Interviewer: The target is acylphosphatase (acyP) from Lacticaseibacillus paracasei: MVKLAKQIVVRGRVQGVGFRWATKMIADNLDISGTIENRSDGSVFIQAAGEPLNLAKFVAKVKAGPNPYANVSTYEEQPLEDVPNFRGFQVTG

The starting nanobody is: QVQLVESGGGVVQPGRSLRLSCAASGFTFSSYDMGWYRQAPGKQRELVASISDSGGYTEYADSVKGRFTISRDNSKNTMYLQMNSLKPEDTAVYYCARDLFYSEPGYSDYWGQGTQVTVSS

Backbone model:
Amino acid sequence: MVKLAKQIVVRGRVQGVGFRWATKMIADNLDISGTIENRSDGSVFIQAAGEPLNLAKFVAKVKAGPNPYANVSTYEEQPLEDVPNFRGFQVTG
Amino acid sequence: QVQLVESGGGVVQPGRSLRLSCAASGFTFSSYDMGWYRQAPGKQRELVASISDSGGYTEYADSVKGRFTISRDNSKNTMYLQMNSLKPEDTAVYYCARDLFYSEPGYSDYWGQGTQVTVSS
Repeated sequence: MVKLAKQIVVRGRVQGVGFRWATKMIADNLDISGTIENRSDGSVFIQAAGEPLNLAKFVAKVKAGPNPYANVSTYEEQPLEDVPNFRGFQVTG
Repeated sequence: QVQLVESGGGVVQPGRSLRLSCAASGFTFSSYDMGWYRQAPGKQRELVASISDSGGYTEYADSVKGRFTISRDNSKNTMYLQMNSLKPEDTAVYYCARDLFYSEPGYSDYWGQGTQVTVSS
């Protein structure tokens, strides 16, 4: 089973609008593991790992906004070379 | 288990104020974004205001910006909505909610019974 991992930073209307919990629901449905947290600068930081097709679907849903109140104005990602052993997808902060 | 109890609604004249409260129990309140929704007769439920878990970030529907203020006190497991300059179009049942996932069926499963706000002459 091949897994890819990414770290992602999103900005926009992404805090205080249920972004993290909506994103967790999407991740759980796509069997994506990782973490998501609010940062003090207003951004949301995500680590996500999964099978390549499902990870691509996850990324697309995050970019589009995981619920109607979220608005992603910038999206940045970097690959994670070592895939951490995440246990499910967790809201950490 | 999860309980959300709204209070503070009533009948008021236009231009007056009300403060709604939402008492939460059965979960770690400080870990969740929260929101106030309202539903007028014959209308769909709409998000009025939302607030991040820490209280540092808030959002408002355009129709209430400048008039309503959402806040929370995590030490009391309570969220508030201060509603100033009330208008007849604010007449609705107001609900507090956890998880703000309402765009998917079943994702907005945690809200209270609602409190009626009626603004009339």

Designer: Every structure and outcome here is computed, and none is measured.

Interviewer: Numbering each chain sequentially, what does G56→S + E59→N do in the binder's CDR2?

Designer: G56 has no stable contact, while E59 lies against target R13 and V17. The pair is predicted to be beneficial and becomes the current lead. N59 keeps only the R13 contact, and S56 adds none, so the contacts don't explain the gain.

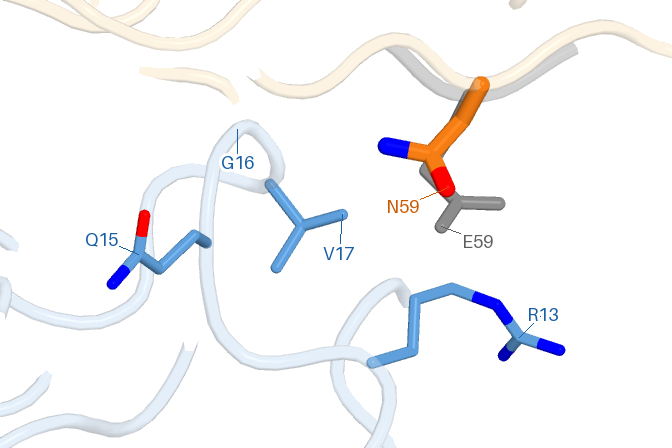
E59→N, with the old side chain gray, the new one orange, and target R13, Q15, G16 and V17 blue. Only one of the repeated predictions is pictured each time, with dashes for its possible hydrogen bonds; the description keeps to bonds found in a majority of the models.

Interviewer: What about S56→G + R98→K + D99→G?

Designer: Of these, only D99 in CDR3 reaches the target, grazing W21. The design is predicted to be neutral, so the lead stays. G99 brushes target G18, and contacts shift elsewhere, perhaps cancelling out.

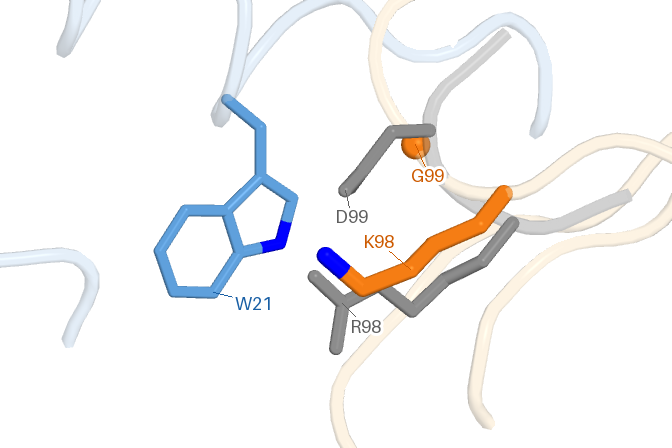
D99→G and R98→K, shown with target W21.

Interviewer: And S31→D + S56→G?

Designer: S31, in CDR1, hydrogen-bonds through its backbone to target W21. The calculation has no preference, and the changes are dropped. D31 only skims target R20 and W21, apparently forming no salt bridge.

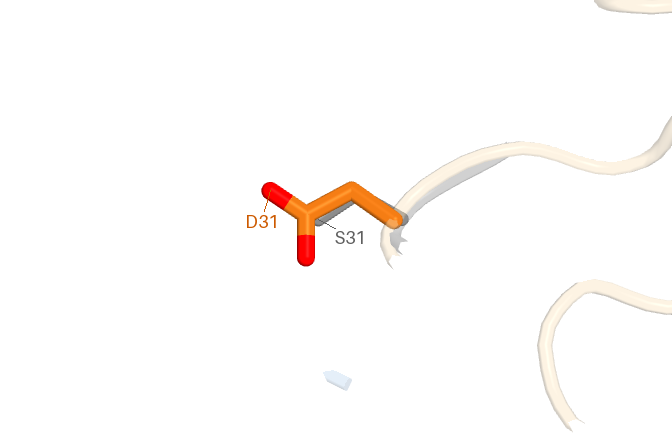
S31→D, with no target residue near enough to draw.

Interviewer: How does S31→L + L100→G + F101→V fare?

Designer: Besides S31's bond, this involves L100, resting on target V17 and Y69, and F101, on A22 and M25. The design is predicted to bind more weakly. L31's backbone bonds to target R20, G100 and V101 make only glancing contact, and binder Y37 loses target Y69. Shrinking two hydrophobic side chains probably leaves less surface buried.

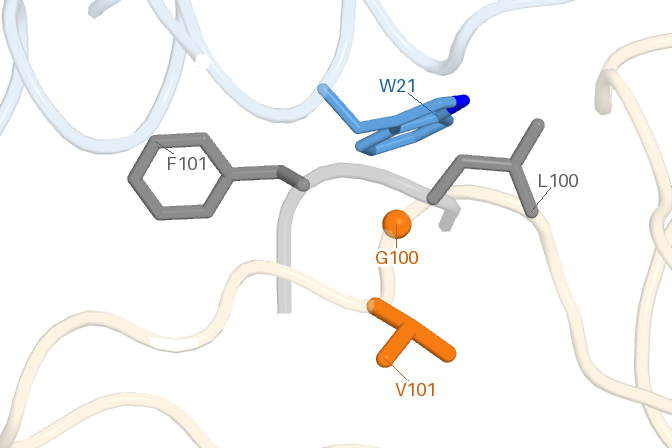
F101→V and L100→G near target W21, with the old binder overlaid on the new pose.

Interviewer: What happens with S31→R + Y102→T?

Designer: S31 has its bond to target W21, and Y102 has no lasting contact in the current lead. The calculation favors this design, making it the new lead. R31 keeps the W21 bond and adds one to the backbone of target V91, while T102 grazes Y69. Arginine's reach may help, though neither change is tested alone.

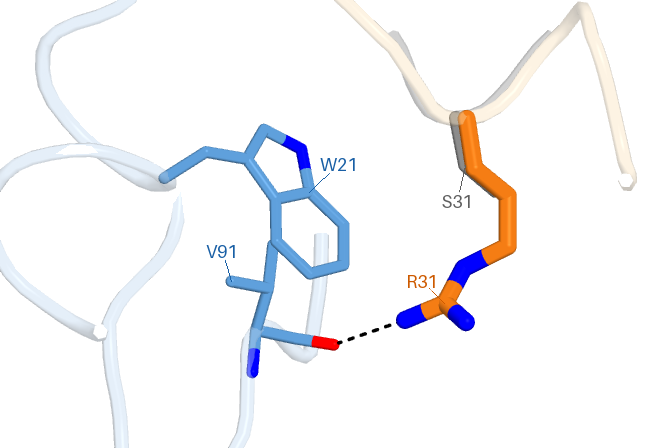
S31→R, shown with target W21 and V91.

Interviewer: And S54→R + S56→G + R98→K?

Designer: None of the three engages the target steadily. The predicted effect is neutral, leaving the lead in place. The replacements find no partners either, which probably explains it.

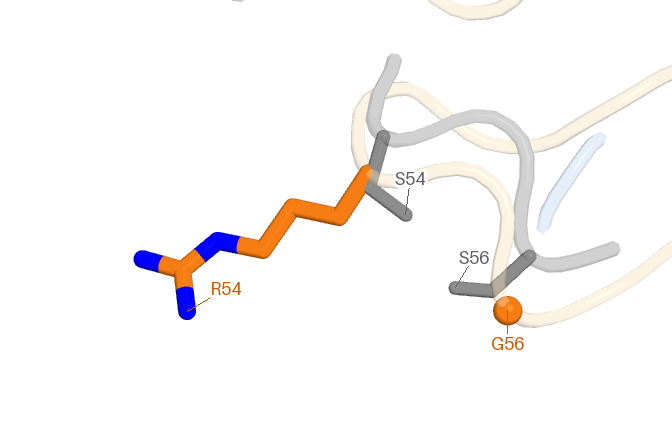
S54→R and S56→G, with no target residue near enough to draw.

Interviewer: What does S56→G + S103→P do?

Designer: Neither serine has a stable target contact. The design is predicted to be deleterious, with some doubt, and is set aside. P103 meets target P68, but binder R31, D33 and L100 lose contacts with V91, G18 and V17, respectively. Proline may reshape CDR3 at a cost that outweighs the new contacts.

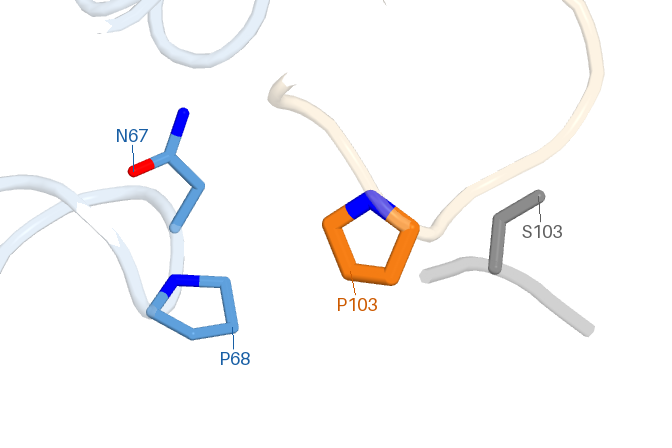
S103→P, shown with target N67 and P68.

Interviewer: How about R31→Y + S50→I?

Designer: Both residues hydrogen-bond to the target's backbone, R31 at V91 and S50 at G16. This design is predicted to bind far more weakly. No reliable placement emerges, so its contacts are unknown. Isoleucine lacks serine's hydroxyl and might crowd the G16 loop, but losing arginine could also matter.

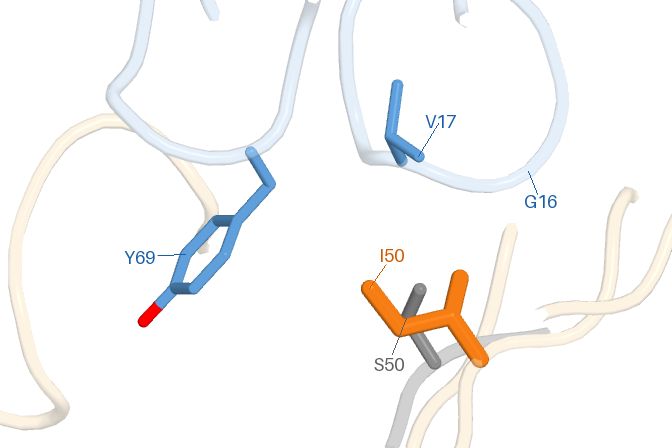
S50→I, shown with target G16, V17 and Y69.

Interviewer: And R31→S + S56→G + T102→F?

Designer: R31 bonds to target W21 and V91, and T102 lightly touches Y69. The calculation strongly disfavors the combination. S31 merely brushes target R20 and W21, and F102 hardly meets Y69. Lost hydrogen bonds and a poorly buried ring may both contribute.

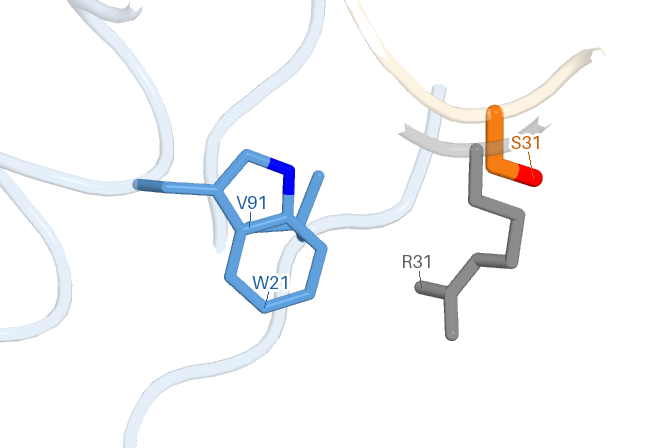
R31→S, shown with target W21 and V91.

Interviewer: What comes of S56→G + R98→K + T102→P?

Designer: Only T102 has any contact, its slight one with target Y69. Predicted to bind more tightly, this design becomes the current lead. P102 settles against target P68, while G56 and K98 remain unengaged. Proline plausibly adds nonpolar contact and stiffens the loop. The other two changes appear in neutral designs, which fits that reading without proving it.

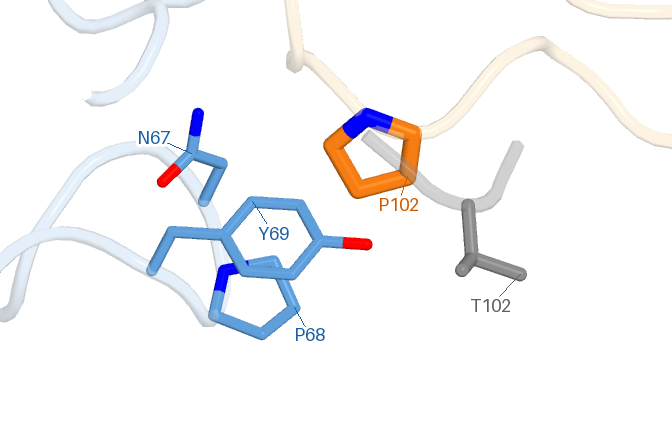
T102→P, shown with target N67, P68 and Y69.

Interviewer: What about N59→Y + F101→Y?

Designer: N59 lies against target R13, and F101 now against W21 and M25. The pair is predicted to be deleterious. Y59 keeps R13, Y101 trades W21 for A22, and binder D53 loses a hydrogen bond to target N38. Added bulk at either position may shift the fit.

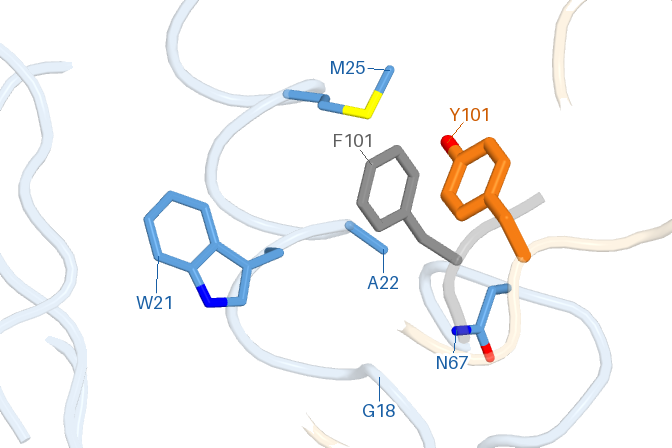
F101→Y, shown with target G18, W21, A22, M25 and N67.

Interviewer: And R31→E + F101→M?

Designer: R31 bonds to target V91, and F101 covers W21 and M25. Weaker binding is predicted. E31 only skims target R20 and W21, M101 sits on A22 and M25, and the D53 bond to N38 goes again. Glutamate's side chain cannot donate arginine's hydrogen bond, a likely cost, though losing the ring may count too.

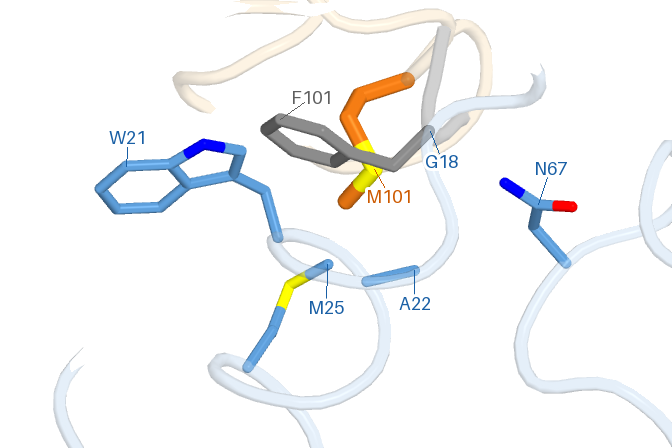
F101→M, shown with target G18, W21, A22, M25 and N67.

Interviewer: How does S103→Y fare?

Designer: S103 has no steady partner. The change is disfavored by the calculation. Y103 hydrogen-bonds to the backbone of target P66 and N67 and lies against N67 and P68. Yet binder Y37 loses target Y69, and D33 no longer presses on G18. As with proline here, new contacts seem to displace more useful ones.

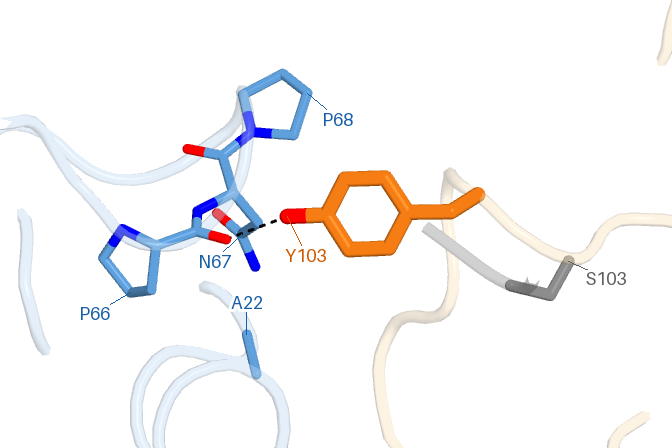
S103→Y, shown with target A22, P66, N67 and P68.

Interviewer: What does F101→Y + P102→I do?

Designer: F101 rests on target W21 and M25, and P102 on P68. The design is predicted to be neutral, so the lead stands. Y101's backbone bonds to target Y69, and I102 meets N67. The loop apparently finds a comparable arrangement, so tyrosine at 101 can be tolerated.

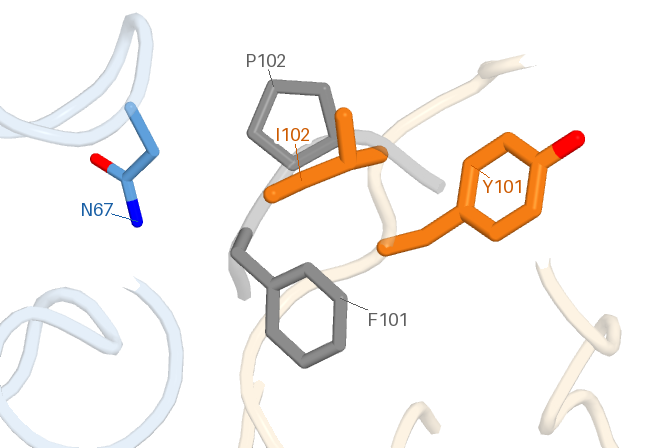
F101→Y and P102→I near target N67, with the old binder overlaid on the new pose.

Interviewer: Which design is best overall?

Designer: The one carrying S31→R + E59→N + R98→K + Y102→P, with position 56 back to glycine. It is predicted to bind far more tightly than the start, with moderate confidence in the interface. Its sequence is: QVQLVESGGGVVQPGRSLRLSCAASGFTFSRYDMGWYRQAPGKQRELVASISDSGGYTNYADSVKGRFTISRDNSKNTMYLQMNSLKPEDTAVYYCAKDLFPSEPGYSDYWGQGTQVTVSS

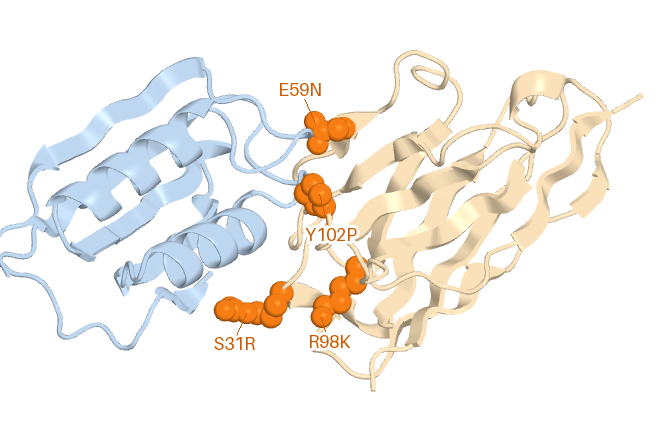
The final complex, with the target pale blue, the binder pale orange and the changed side chains as orange spheres.

Interviewer: What does this target want from a binder?

Designer: The predictions favor small polar partners for its G16–G18 backbone, supplied by binder D33 and S50, and acidic ones, D33 and D53, for its R20. Binder Y57 covers target Q15 and G42, and N59 meets R13. Aromatic or hydrophobic side chains carry much of the rest: binder Y32 and F101 on the helix bearing W21 and M25, and Y37, L47 and L100 around target Y69. Several of these are never varied, so their roles rest on modelled contacts alone.

The favored designs also have a long hydrogen-bond donor at 31, reaching target V91, and a nonaromatic residue such as proline at 102. Mostly from combined changes, the predictions argue against giving up R31, adding bulk at 50, or shrinking 100 and 101 together. They also favor leaving serine at 103, where extra contacts appear to unsettle the existing interface.